# Fitting an antibody to PTS sugar transporter subunit IIA

How does an antibody grip a surface where greasy side chains lie right beside charged ones? It has to cover the hydrocarbon without leaving polar groups cut off from water and short of partners. That is the problem at this site of helices and loop residues on PTS sugar transporter subunit IIA from Alcaligenaceae.

Target sequence: MVRVVLVMHQPLGSAFAHCAGHVLGCEPDIVLMDITPADSPEDKVIQLQAILAEAPATLVLTDIFGATPFNIARKAVEATQAQGARAELVTGTNLCMIIKALTGPRDNLQELVELVRASGAKGIVSACCTT

Starting antibody Fv: VH: EVKLEESGGGLVQPGGSMKLSCAASGFTFKFNEMDWVRQSPEKGLEWVAEIDNVVYGGAIHYAESVKGRFTVSRDDSKSSVYLQMNSLRAEDTGIYYCSGLQNFYWGQGTLVTVSA VL: QVVLTQSPGIMSASPGEKVTITCSASSSVDSIYWFQQKPGTSPKLWIYSTSNLASGVPARFRGSGSGTSYSLTISRMEAEDAATYYCQQGGSYPITFGGGTKLEIK

The structures and binding outcomes here are all predictions, with no experimental affinity data behind them. Heavy- and light-chain residues carry the prefixes H: and L:, while target residues have none. Numbering runs sequentially along each chain. Each mutant is built on, and compared with, the best design so far, called the baseline.

## 1. What does L to P at position H:101 do?

The mutant is predicted to bind more tightly and becomes the baseline. In CDR-H3, the leucine rests against target L115; proline keeps that contact and adds P105. Elsewhere, H:Y56 gains contact with K122 and hydrogen bonds to the backbones of S119 and G123. Proline restricts backbone motion, so it may hold the loop in a shape that suits this surface.

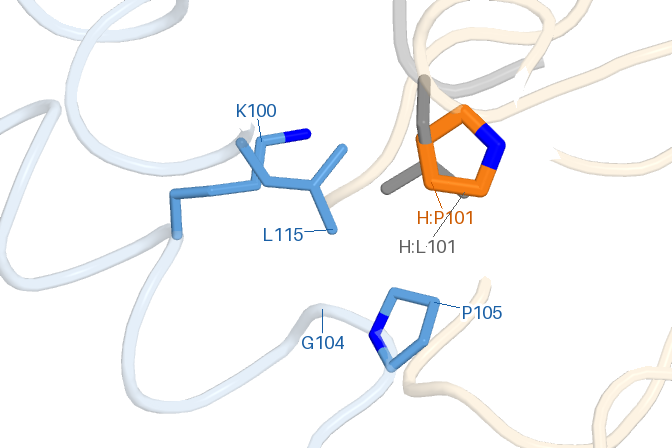
L to P at position H:101, with the old side chain gray, the new one orange, and target K100, G104, P105 and L115 blue. Each close-up shows one of several predicted models, with close polar atoms joined by dashes; some don't hold up in repeat predictions, and the text doesn't count them.

## 2. How do F to L at position H:27 and V to P at position H:55 fare together?

The pair is predicted to be strongly deleterious and is dropped. In CDR-H1, H:F27 covers target G104 and P105, whereas leucine reaches only P105. Position H:55, in CDR-H2, only grazes the target with either side chain. Reduced coverage of the target loop or a distorted CDR-H2 could be responsible.

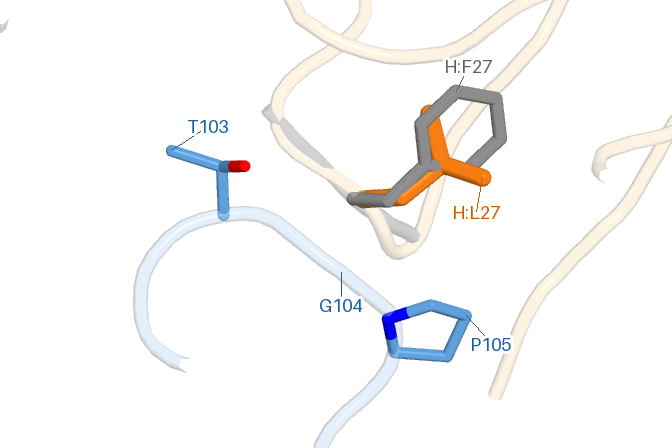
F to L at position H:27, beside target T103, G104 and P105.

## 3. What follows from Y to G at position L:48?

The mutation is predicted to be neutral, so the baseline stays. This framework tyrosine lies against target Q110, E111 and E114 and hydrogen-bonds to the Q110 backbone. Glycine gives up nearly all of that, but L:S49 and L:N52 form new hydrogen bonds to E114, which may compensate.

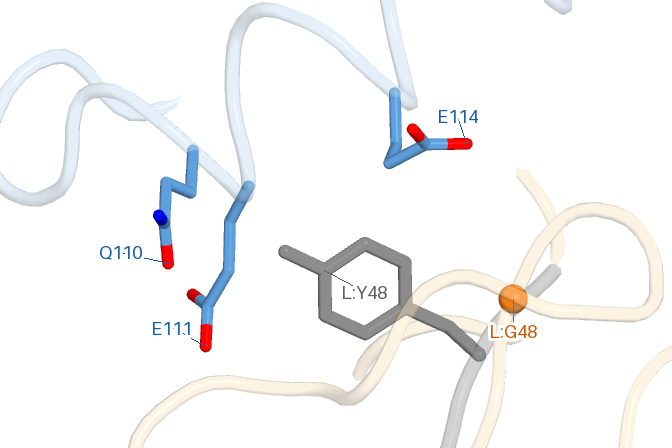
Y to G at position L:48, with target Q110, E111 and E114.

## 4. What about Q to Y at position H:102 with Y to S at position L:48?

Predicted binding is about the same, and neither mutation is kept. In CDR-H3, glutamine touches target L115, while tyrosine reaches K100, A118, S119 and K122. However, H:E50 and H:D52 lose their salt bridges to K122, and L:S48 only brushes E114. The gains and losses may cancel.

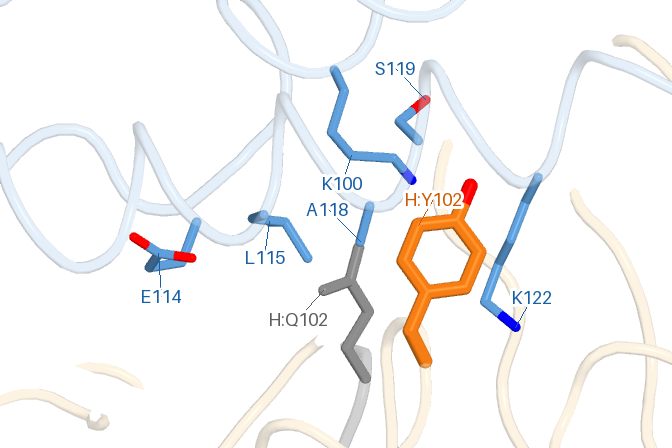
Q to Y at position H:102, among target K100, L115, A118, S119 and K122.

## 5. What happens with F to M at position H:27 and P to S at position H:101?

This mutant is predicted to bind far more weakly and is set aside. Both original rings touch target P105. Methionine finds no lasting contact, and serine only skims L115. Nearby, H:V2 loses P105, and H:E1 and H:T28 lose their backbone hydrogen bonds to D107 and T103, suggesting that the hold on the whole target loop loosens.

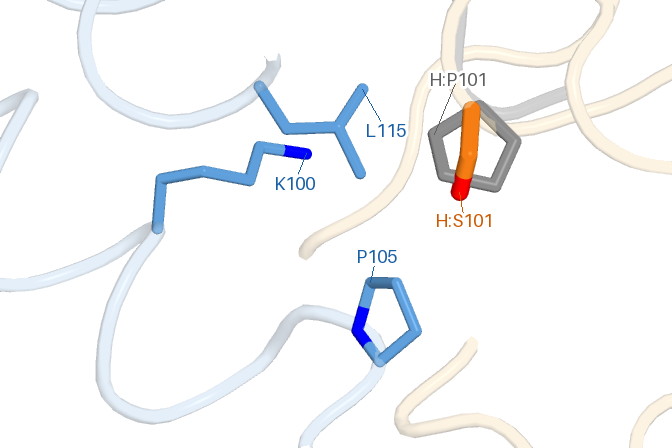
P to S at position H:101, near target K100, P105 and L115.

## 6. How does F to L at position H:31 affect binding?

It is predicted to be strongly deleterious, and phenylalanine stays. This CDR-H1 ring sits on a largely hydrophobic patch formed by target V23, L24, I99 and T103. Leucine may be too small to span the patch, but the mutant cannot be placed reliably on the target, so its contacts are unknown.

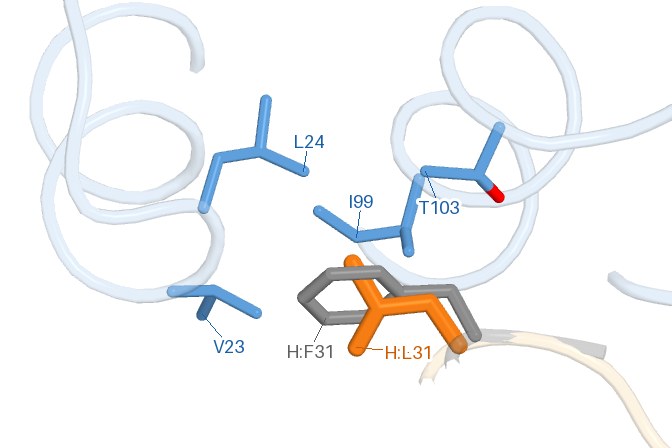
F to L at position H:31, with target V23, L24, I99 and T103.

## 7. What is the effect of Y to L at position H:56?

The mutation is predicted to be neutral and is not adopted. The CDR-H2 tyrosine lies against target C96, K122 and G123 and hydrogen-bonds to the backbones of S119 and G123. Leucine makes no persistent contact. The contacts do not explain why losing so much costs so little.

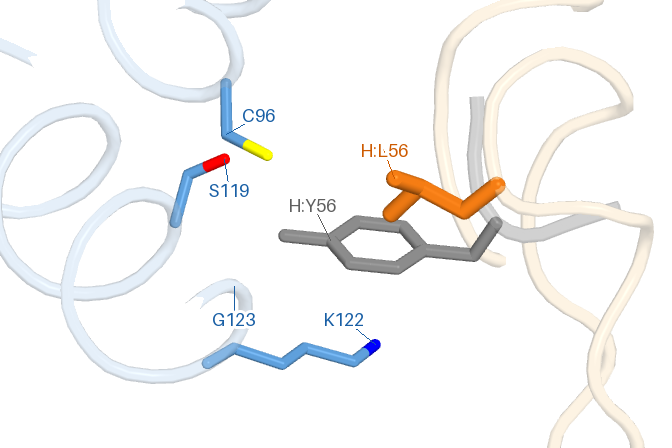
Y to L at position H:56, beside target C96, S119, K122 and G123.

## 8. And Y to N at position H:56 with Q to G at position H:102?

The mutant is predicted to bind more weakly, leaving the baseline unchanged. Asparagine keeps none of the tyrosine's steady contacts, and glycine scarcely reaches target L115. Since leucine at H:56 sheds the same contacts without penalty, a more flexible CDR-H3 is a plausible cause, although neither mutation is tested alone.

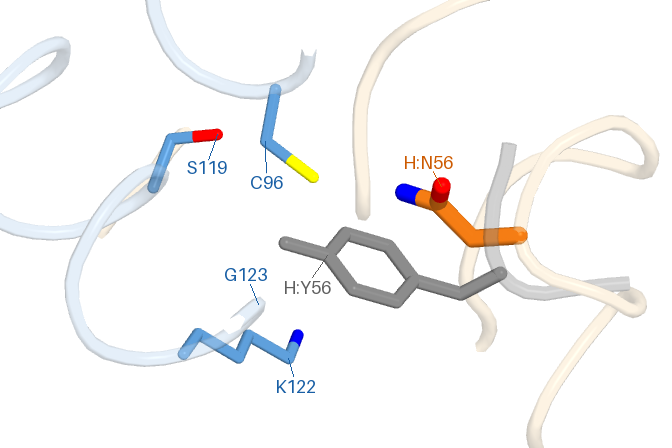
Y to N at position H:56, with target C96, S119, K122 and G123.

## 9. What does N to F at position H:32 bring?

It is predicted to be strongly deleterious and is discarded. The CDR-H1 asparagine hydrogen-bonds to target K100 and the T103 backbone. Phenylalanine presses against K100, T103 and G104 but can form neither bond, and H:Y56 loses its hydrogen bonds to S119 and G123. Covering polar groups without satisfying them probably costs more than the added packing returns.

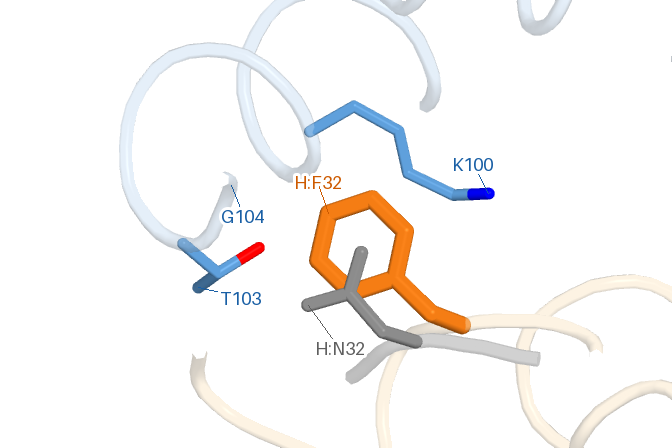
N to F at position H:32, near target K100, T103 and G104.

## 10. How does Q to W at position H:102 turn out?

The mutant is predicted to bind far more weakly, so glutamine remains. Tryptophan retains target L115 and adds A118 and K122, while L:S55 loses a backbone hydrogen bond to E111. These contacts hardly explain so large a penalty. Tyrosine is tolerated here in mutant 4, alongside a second mutation, so the larger double ring may be harder to accommodate.

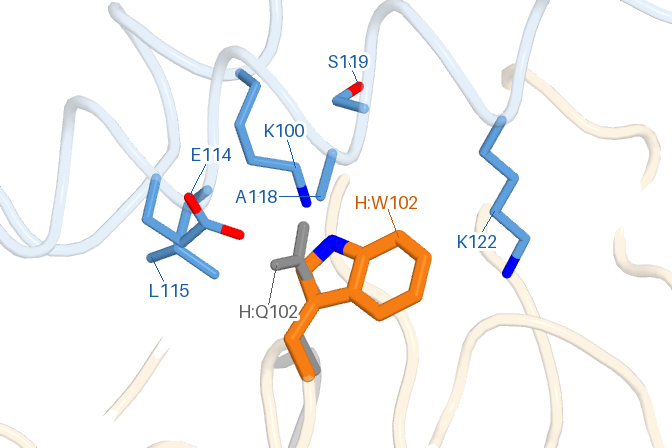
Q to W at position H:102, among target K100, L115, A118 and K122.

## 11. What does F to M at position H:27 do alone?

It is predicted to be deleterious and is not kept. Methionine touches target P105 but misses G104, as leucine does in mutant 2. A flat ring probably covers this glycine-proline stretch better. The penalty is smaller than in mutant 5, implying that serine at H:101 adds to the damage there.

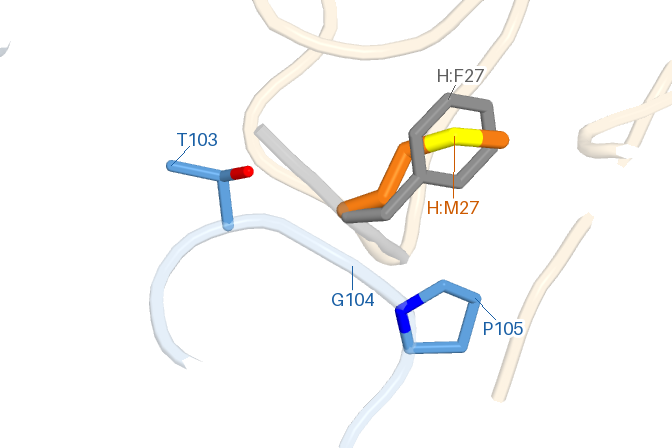
F to M at position H:27, beside target T103, G104 and P105.

## 12. What comes of Y to F at position H:56?

This mutant is predicted to bind more tightly and becomes the baseline. Phenylalanine preserves the contacts with target C96, K122 and G123 while giving up both hydrogen bonds, and L:S49 gains one to E114. The hydroxyl's bonds may not repay the cost of removing it from water. That could also explain why leucine, lacking both a useful ring and a costly hydroxyl, comes out even.

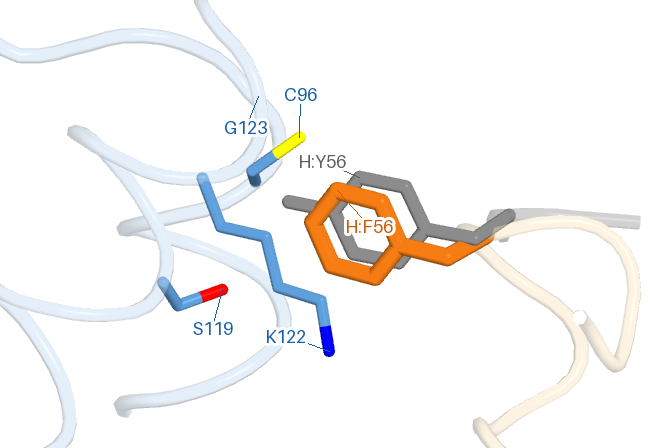
Y to F at position H:56, with target C96, S119, K122 and G123.

## 13. How does the design respond to T to Y at position H:28?

The mutation is predicted to be deleterious, and threonine stays. Either residue at this CDR-H1 position touches target T103 and shares a backbone-to-backbone hydrogen bond with it. The bond between L:S49 and E114 disappears, but the local contacts offer no explanation.

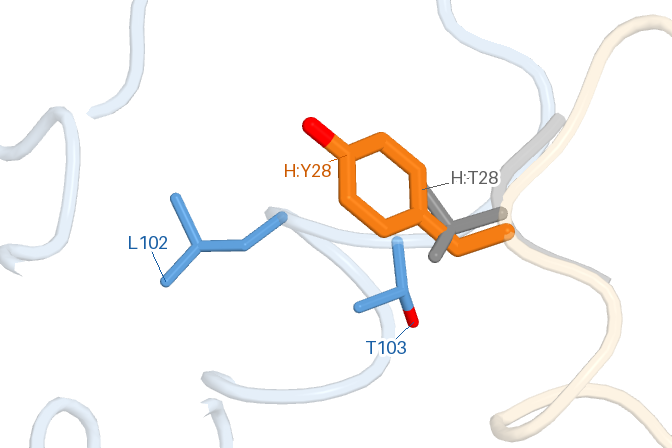
T to Y at position H:28, near target L102 and T103.

## 14. What do N to D at position H:53 and G to Y at position H:58 do together?

The pair is predicted to be beneficial, and both CDR-H2 mutations enter the baseline. H:N53 only grazes target K100, whereas aspartate forms a salt bridge with it. Neither residue at H:58 makes steady contact, and H:E50 loses its salt bridge to K122. The new charge pair is a plausible explanation, but its effect cannot be separated from the tyrosine's.

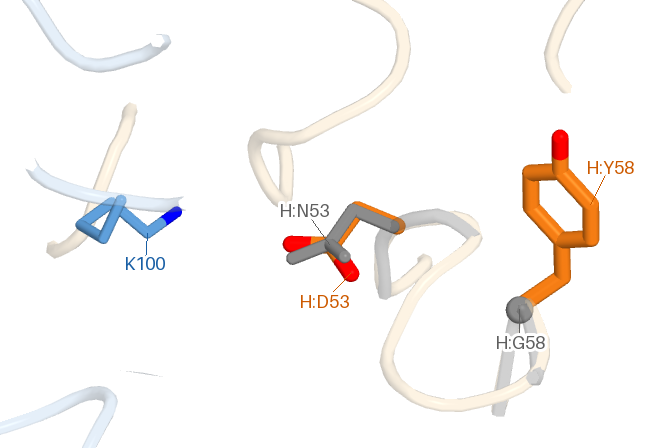
N to D at position H:53 and G to Y at position H:58, with target K100.

## 15. What happens with T to A at position H:28?

The mutant is predicted to bind more weakly and is not carried forward. Alanine keeps both the contact and the backbone hydrogen bond with target T103, while L:S49 again loses its bond to E114. With both a larger and a smaller residue disfavored, threonine may help shape CDR-H1, though the contacts do not show this.

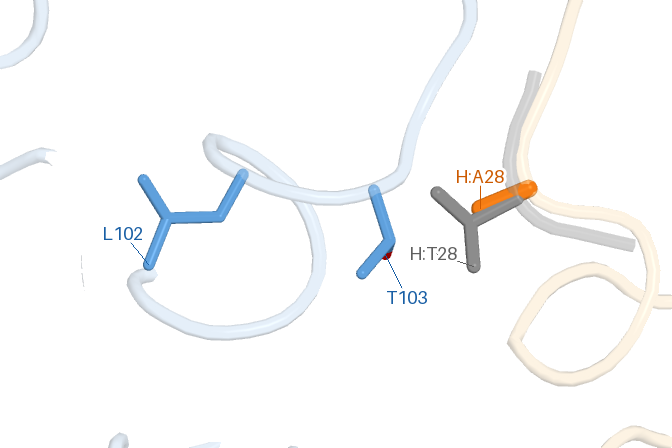
T to A at position H:28, beside target L102 and T103.

## Which design comes out ahead?

Mutant 14 is the best overall and is predicted to bind far more tightly than the start, with a confidently modelled interface. It carries N to D at position H:53, Y to F at position H:56, G to Y at position H:58 and L to P at position H:101.

Final sequence: VH: EVKLEESGGGLVQPGGSMKLSCAASGFTFKFNEMDWVRQSPEKGLEWVAEIDDVVFGYAIHYAESVKGRFTVSRDDSKSSVYLQMNSLRAEDTGIYYCSGPQNFYWGQGTLVTVSA VL: QVVLTQSPGIMSASPGEKVTITCSASSSVDSIYWFQQKPGTSPKLWIYSTSNLASGVPARFRGSGSGTSYSLTISRMEAEDAATYYCQQGGSYPITFGGGTKLEIK

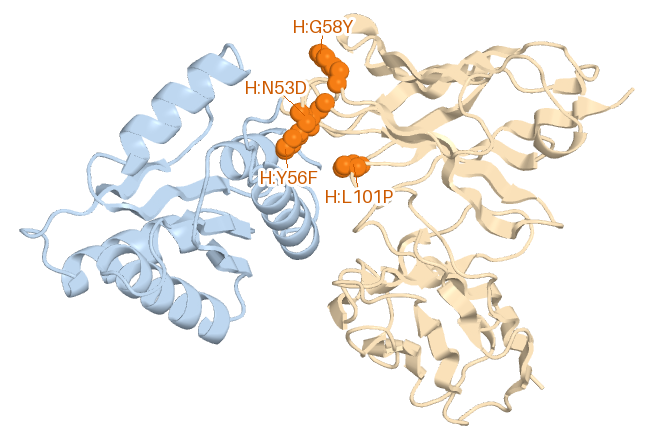
The final complex, with the target pale blue, the binder pale orange and side chains that differ from the start as orange spheres.

## What does this target want from a binder?

The predictions favor rings on the nonpolar surfaces: H:F31 on the patch around target L24 and I99, H:F27 over G104 and P105, H:P101 against P105 and L115, and H:F56 beside C96 and G123. They also favor polar partners for the target's lysines. H:N32 hydrogen-bonds to K100, while H:E33 and H:D53 pair with its charge and H:D52 pairs with K122. Of these acids, only H:D53 is tested, and only together with H:Y58.

Threonine is preferred at H:28, and nothing tried improves on glutamine at H:102, while L:48 tolerates small residues. The predictions argue against aliphatic replacements at H:27 or H:31, phenylalanine at H:32, serine at H:101 and tryptophan at H:102. Extra contacts alone do not ensure tighter predicted binding; each side chain needs to match the shape and polarity of the surface it covers.